The target was a DNA-binding protein, or possibly a single domain of one. Its site was a largely hydrophobic surface of helices and strands, with charged residues around the margins.

Target sequence: MTGPAEEPFIAAVKPLVDAMGGEMLPPDEAGLEDVVLSWEGADVVAVRLPQLADSLDHILAAMERRQGRPLADLDRRTKQEVVRALEARGAFAVRHGVETVASALGVSRFTVYNYLNREKGT

Starting binder, an 84-residue helical miniprotein: SPDIFVVLIQLKVVLPAVAYLIKAGLKGKIKKSEAIKILEKLISKLEKIYKKVKKEGEDKELEKRIKKILKVLKKLLKKAKKSS

Predicted starting complex, target first:
Amino acid sequence: MTGPAEEPFIAAVKPLVDAMGGEMLPPDEAGLEDVVLSWEGADVVAVRLPQLADSLDHILAAMERRQGRPLADLDRRTKQEVVRALEARGAFAVRHGVETVASALGVSRFTVYNYLNREKGT
Amino acid sequence: SPDIFVVLIQLKVVLPAVAYLIKAGLKGKIKKSEAIKILEKLISKLEKIYKKVKKEGEDKELEKRIKKILKVLKKLLKKAKKSS
């Protein structure tokens, strides 16, 4: 429920949300990847960035074209390198990103998590 | 090289911090030095990403989007510097 003090706040945030290409939605409709903003202890708006999921599918298709074969057909070492490249690009912060990458590689989500753990050394 | 994922992930992380600055400005309760520090950090990070995207020249829409975001943040920084 929006009060009078919330409306100046939402209006002040809107230029940044618009510049980001984001969508505003009711906070009770927010999914896991949406950003919920609060005002005086109450959730007042959520922000969604719809381009993130679409971009992941596009990147995976482009990787398949470069490899000349389905990503699922790559050997284990090359699959690990793909996961590393995708992590560096933020793929695993995208909604269903682990599931999407696992499906494209033909491996389980557990396998993707294992690749991420083995690759998180410095 | 950065891409739209990197930019959008960074903005998703920093959006609550910018919203906090806007809230504090509406209430008149933010310390000038704190607001400037947060905004300068965000702007510096986005300018580094902008330079990489512009140098590669492969995604003009992303360049334009980062430029718009920088304009908004720089306007907020200018306002924060004037509020002492």

All structures were computed, and each change in binding described here was a prediction rather than a measurement.

In the starting model, binder helix 1 ran from target R89 and V94, across L16, M20 and V35, to F9 and W39. Binder helix 3 lay against target P15, L16, A19 and M20. Each round made one or more replacements in the parent sequence, meaning the best design up to that point, and was judged against it.

## Round 1: L15Y

Binder L15, midway along helix 1, rested against target L16, M20, V35 and V47. With tyrosine there, predicted binding was reduced, and leucine was kept. The variant could not be placed reliably on the target, so its contacts were unknown. A larger ring with a polar hydroxyl probably fitted poorly among these nonpolar side chains.

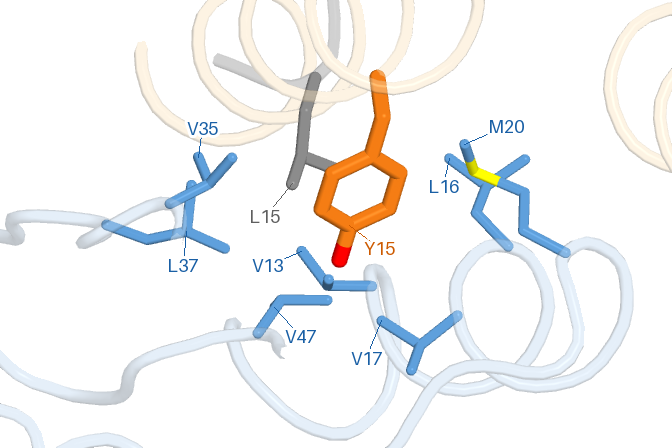
L15Y, with the old side chain in gray, the new one in orange, and target residues including L16, M20, V35 and V47 in blue. Only one of the repeated predictions is pictured each time, with dashes for its possible hydrogen bonds; only those that persist from model to model count as bonds in the text.

## Round 2: D59M

Binder D59, in the loop before helix 3, had no persistent contact with the target. The calculation favored methionine, and D59M entered the parent sequence. M59 had no stable partner either, although binder V14 gained contact with target M20 and binder K27 stopped packing against target E40. These contacts did not explain the gain.

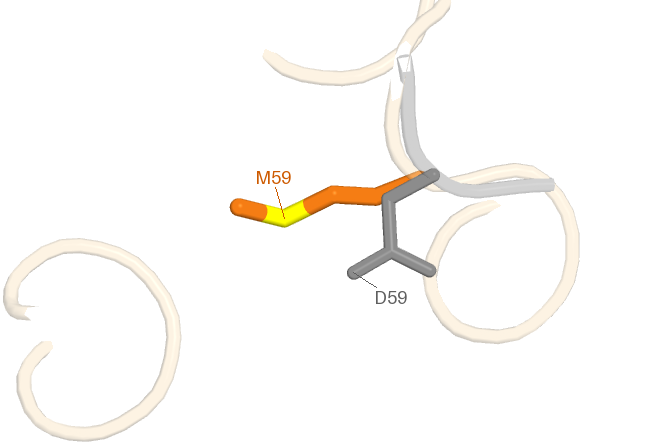
D59M, with no target residue near enough to be drawn.

## Round 3: Y20D

Binder Y20 sat in helix 1 without consistently touching the target. Predicted binding was essentially unchanged by aspartate, and the parent sequence stood. D20 also stayed clear of the target, while a few contacts shifted elsewhere. Tolerance of so different a side chain suggested that this position contributed little to the interface.

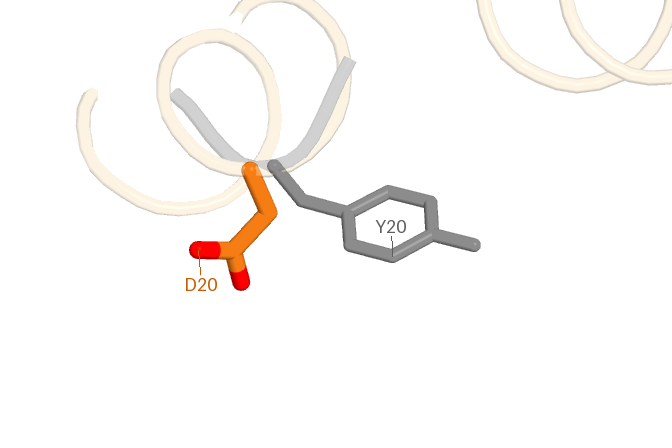
Y20D, with no target residue within drawing range.

## Round 4: I4V/A19E

In binder helix 1, I4 had no lasting target contact in this parent sequence, while A19 lay against target F9 and L37. Together the replacements were predicted to destabilize the complex, and neither was kept. V4 only grazed target R89, E19 remained against F9 and L37, and binder L11 lost contact with target M20. A carboxylate beside hydrophobic residues was a plausible cost, but this round alone could not separate the two replacements.

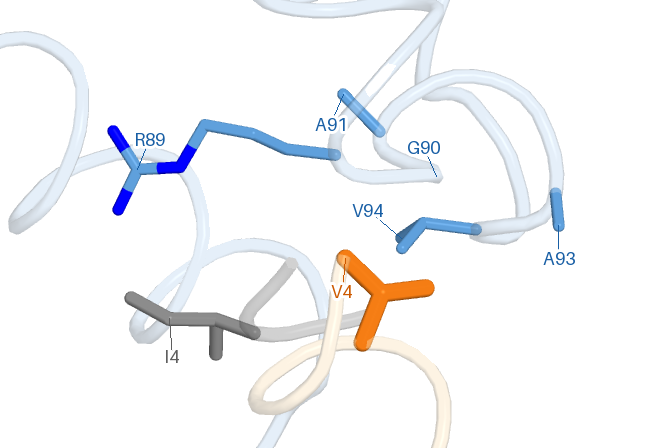
I4V near target R89, G90, A93 and V94.

## Round 5: V72F

Binder V72, in helix 3, touched target L16. Predicted affinity decreased with phenylalanine, so valine stayed. The ring reached target P15 as well as L16, and binder K12 gained target L49, but binder L11 lost target M20. The extra bulk may have disturbed neighboring packing, in which case reaching more of the target did not amount to a better fit.

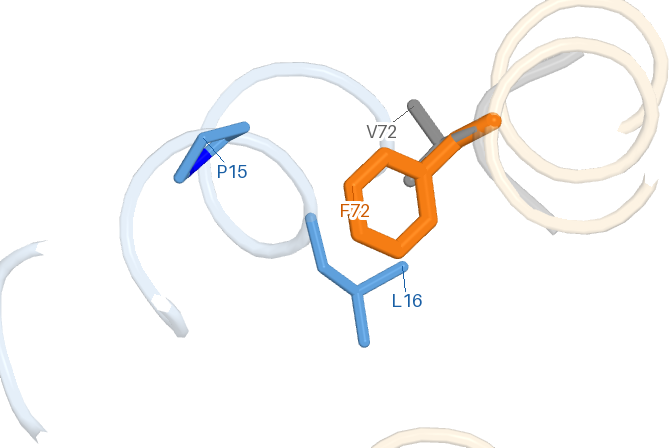
V72F beside target P15 and L16.

## Round 6: L15Q/I22L

Both positions lay in binder helix 1, where L15 contacted target M20, V35, L37 and V47, and I22 contacted target F9, A12 and V13. The pair was strongly disfavored by the calculation and was discarded. No dependable bound arrangement emerged. A polar amide facing the hydrophobic center of the site seemed the likelier cause, although the change of shape at position 22 could have contributed.

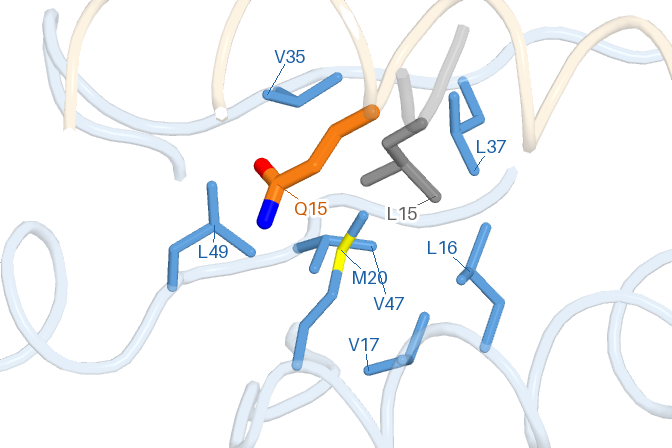
L15Q overlaid on the earlier pose, among target L16, M20, V35, L37 and V47.

## Round 7: K27R/K68L

Binder K27, in helix 1, leaned on target W39, and binder K68, in helix 3, on target A19. The double replacement left predicted binding about the same and was not adopted. R27 kept W39 and formed a salt bridge with target E40, while L68 still met A19. Binder I69 gained target L16, but binder L11 and V14 both lost target M20, so gains and losses may have canceled.

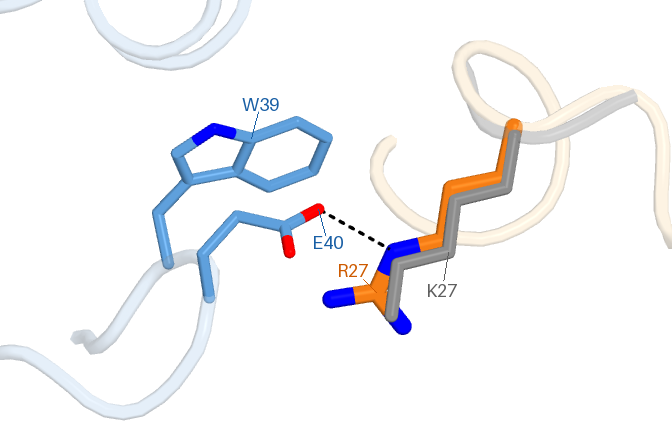
K27R beside target W39 and E40.

## Round 8: A19E

Binder A19, whose methyl group faced target F9 and L37, was now replaced on its own. Predicted affinity decreased sharply, and alanine was retained. The model gave no trustworthy placement of this variant. Together with round 4, the result suggested that a long, charged side chain was unsuited to this hydrophobic spot. Why the penalty had been milder alongside I4V was unclear.

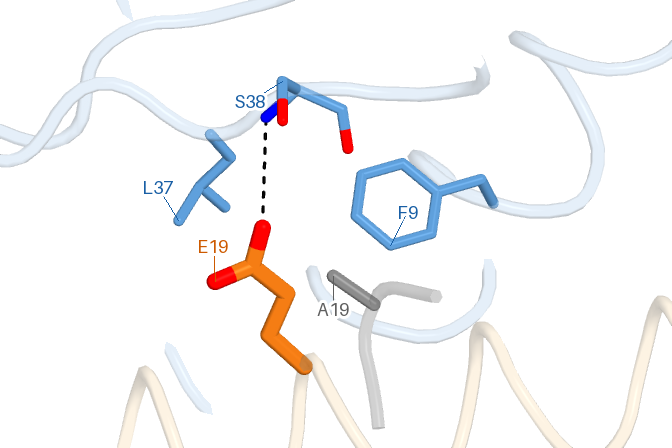
A19E with target F9, L37 and S38.

## Round 9: L11F

In helix 1, binder L11 lay against target M20. Phenylalanine made no appreciable difference to predicted binding, and the parent sequence kept leucine. F11 met the same methionine, with no contacts changed elsewhere. Either hydrophobic side chain apparently served, and there seemed to be room for a ring.

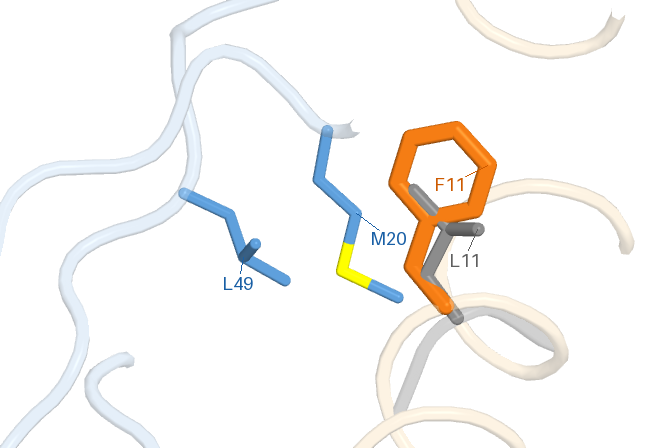
L11F near target M20 and L49.

## Round 10: I4L/K23E

Binder I4, at the start of helix 1, lacked a steady partner. Farther along, binder K23 lay against target F9 and W39 and hydrogen-bonded to target S38. Predicted binding was improved, and both replacements were carried forward.

L4 settled against target L52, G90 and V94, and its backbone hydrogen-bonded to that of target R89. E23 preserved the aromatic contacts and now bonded to the backbone of target E40. Elsewhere, binder K27 regained target E40, binder E56 formed a salt bridge with target R89, and binder E61 met target D54. Leucine, which branches farther from the backbone than isoleucine or valine, may have reached the hydrophobic patch more easily, and glutamate could accept a hydrogen bond from a backbone amide. Neither replacement was tested alone, so the credit belonged to the pair.

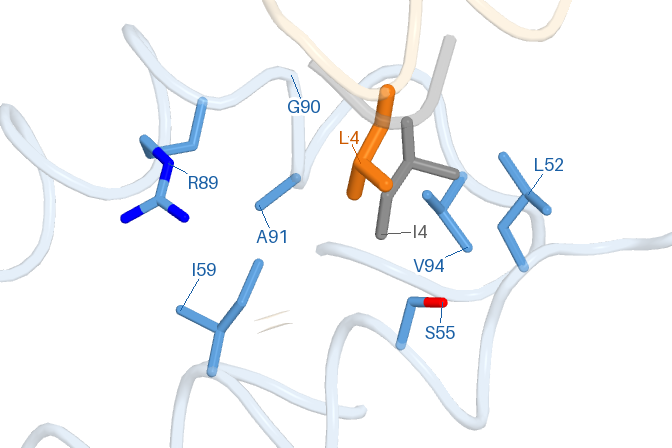
I4L among target L52, S55, I59, R89, G90 and V94.

## Round 11: P2V

Binder P2, in the N-terminal loop, only brushed target A88, R89 and G90. Valine was predicted to stabilize the complex and joined the parent sequence. The V2 backbone hydrogen-bonded to target R89, and binder S1 came against that arginine, although binder D3 lost its salt bridge to it. Binder L4 also gained target S55. Removing proline frees a backbone NH and relaxes the local geometry, which may have mattered more than the valine side chain itself.

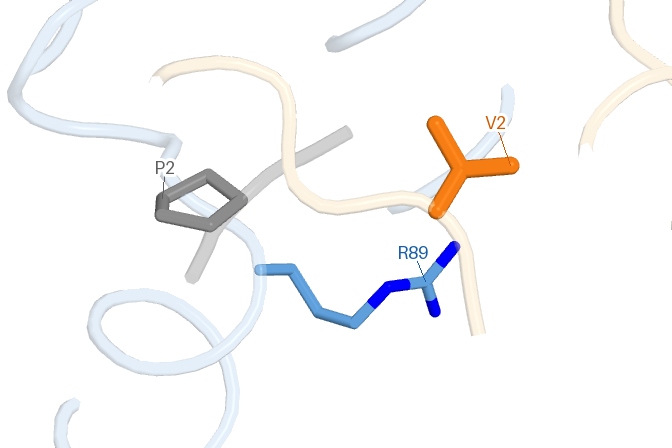
P2V next to target R89.

## Round 12: P16W

Binder P16 sat within helix 1, against target V35. The change to tryptophan was expected to enhance affinity, and it was kept. W16 still contacted V35. Binder K12 gained target L49 and binder V14 gained target M20, whereas binder L4 and V7 lost target L52, and binder R65 lost its hydrogen bond to the target M20 backbone. The indole may have covered the strand more fully, or the helix may have benefited from losing an internal proline.

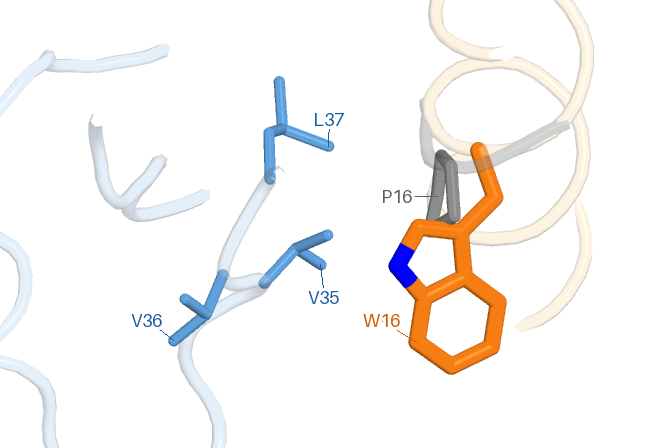
P16W beside target V35, V36 and L37.

## Round 13: L15Q

Binder L15 still nestled among target M20, V35, L37 and V47 when glutamine was tried by itself. Predicted binding was greatly reduced, and the replacement was rejected. No credible complex was obtained. In this parent sequence, glutamine thus produced a large loss without I22L. Both it and tyrosine brought a polar group to a nonpolar patch, a likely reason why neither matched leucine.

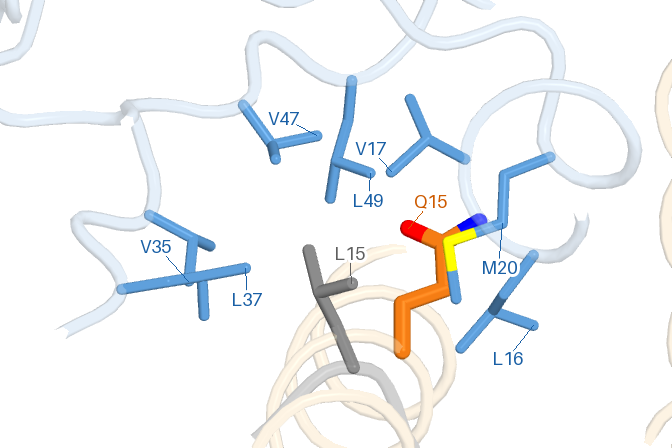
L15Q superimposed on the earlier pose, with target L16, M20, V35, L37 and V47.

## Round 14: K68R

In helix 3, binder K68 touched target A19. The calculation neither favored nor disfavored arginine, so lysine remained. R68 held the same contact, and binder R65 gained target P50. Lysine, arginine and the leucine of round 7 all reached target A19, suggesting that this contact needed only a stretch of aliphatic chain.

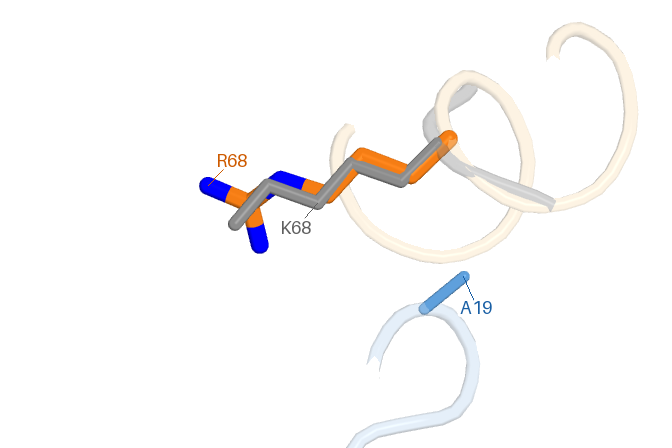
K68R next to target A19.

## Round 15: K37R

Binder K37, in helix 2, made no sustained contact with the target. Predicted affinity stayed about level with arginine, and the parent sequence was left as it was. R37 found no partner either, consistent with a charge-preserving replacement outside the interface.

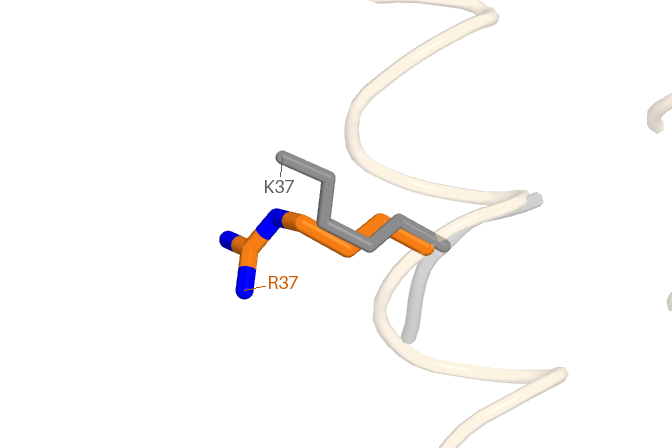
K37R, with no target residue close enough to appear.

## Round 16: I22A/R65K

Binder I22, in helix 1, contacted target F9, A12 and V13, while binder R65, in helix 3, contacted target M20 and G21. Predicted affinity increased, and both replacements were adopted. A22 touched only target F9, and K65 lay against target M20 and P50.

Binder L11 also reached target P50, binder K27 formed a salt bridge with target E40, and the backbone of binder E61 hydrogen-bonded to target D54. Some contacts were lost, including binder V14 with target M20 and binder L15 with target L37. The smaller side chains may have let the helices settle differently, but their separate contributions were unresolved.

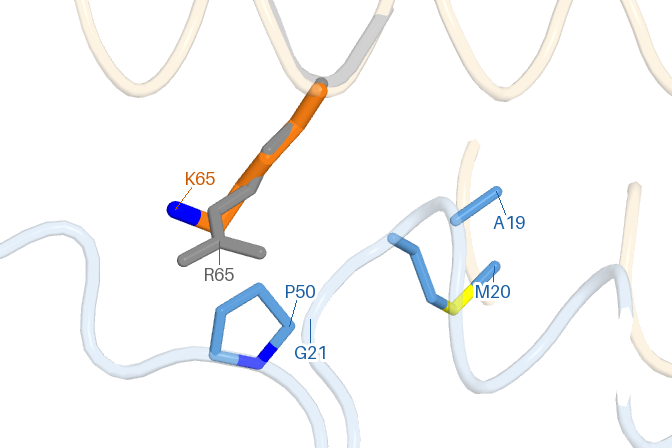
R65K near target A19, M20, G21 and P50.

## Round 17: F5L

Binder F5, early in helix 1, by now touched only target A93. With leucine, predicted binding was effectively unchanged, and phenylalanine was retained. L5 made the same contact, so an aromatic ring did not appear necessary there.

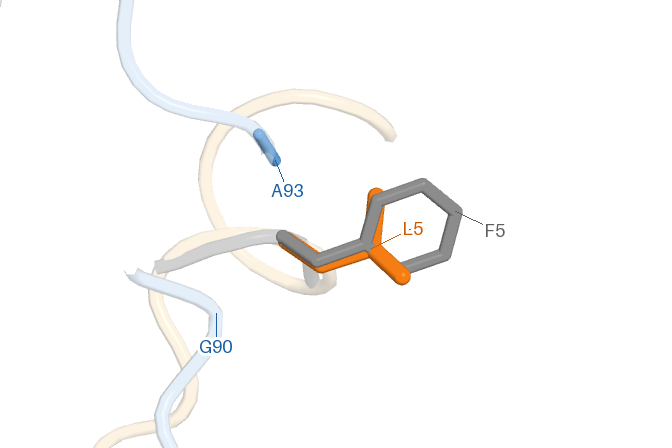
F5L beside target G90 and A93.

## The final design and the target's preferences

The best design came from round 16 and carried P2V/I4L/P16W/I22A/K23E/D59M/R65K. Its predicted binding was greatly improved over the start, and its interface was modelled with confidence. Binder M59, initially without a partner, now lay against target S55, H58 and I59.

Final sequence: SVDLFVVLIQLKVVLWAVAYLAEAGLKGKIKKSEAIKILEKLISKLEKIYKKVKKEGEMKELEKKIKKILKVLKKLLKKAKKSS

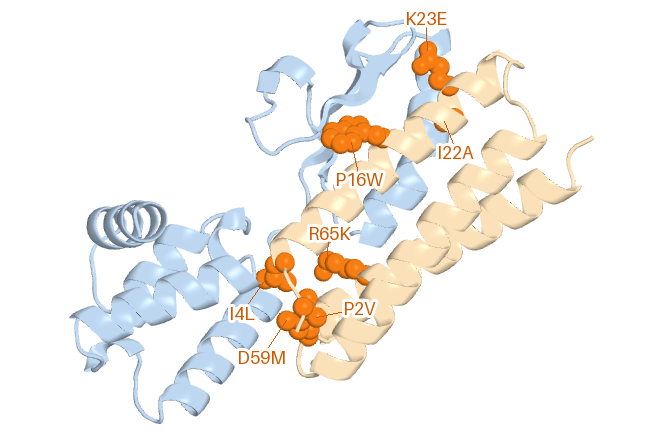
The whole final complex, with the target in pale blue, the binder in pale orange and side chains differing from the start as orange spheres.

The predictions favored a hydrophobic face on binder helix 1, with leucine at 15 against target L16, M20, V35 and V47, and alanine at 19 against target F9 and L37. Binder positions 5 and 11 accepted either leucine or phenylalanine. Valine at 2 and tryptophan at 16 were each preferred to proline, and methionine at 59 to aspartate.

Other preferences were established only in pairs. Binder L4, against target I59 and V94, was favored together with E23, which met target F9, W39 and the E40 backbone. Likewise, the small binder A22 was favored together with K65. Polar contacts lined the margins, notably from the binder's N-terminal backbone to target R89 and from binder K27 to target E40, while the replacements tried at binder positions 20, 37 and 68 made little difference. The calculations argued against polar side chains at binder position 15, glutamate at 19 and a bulky ring at 72.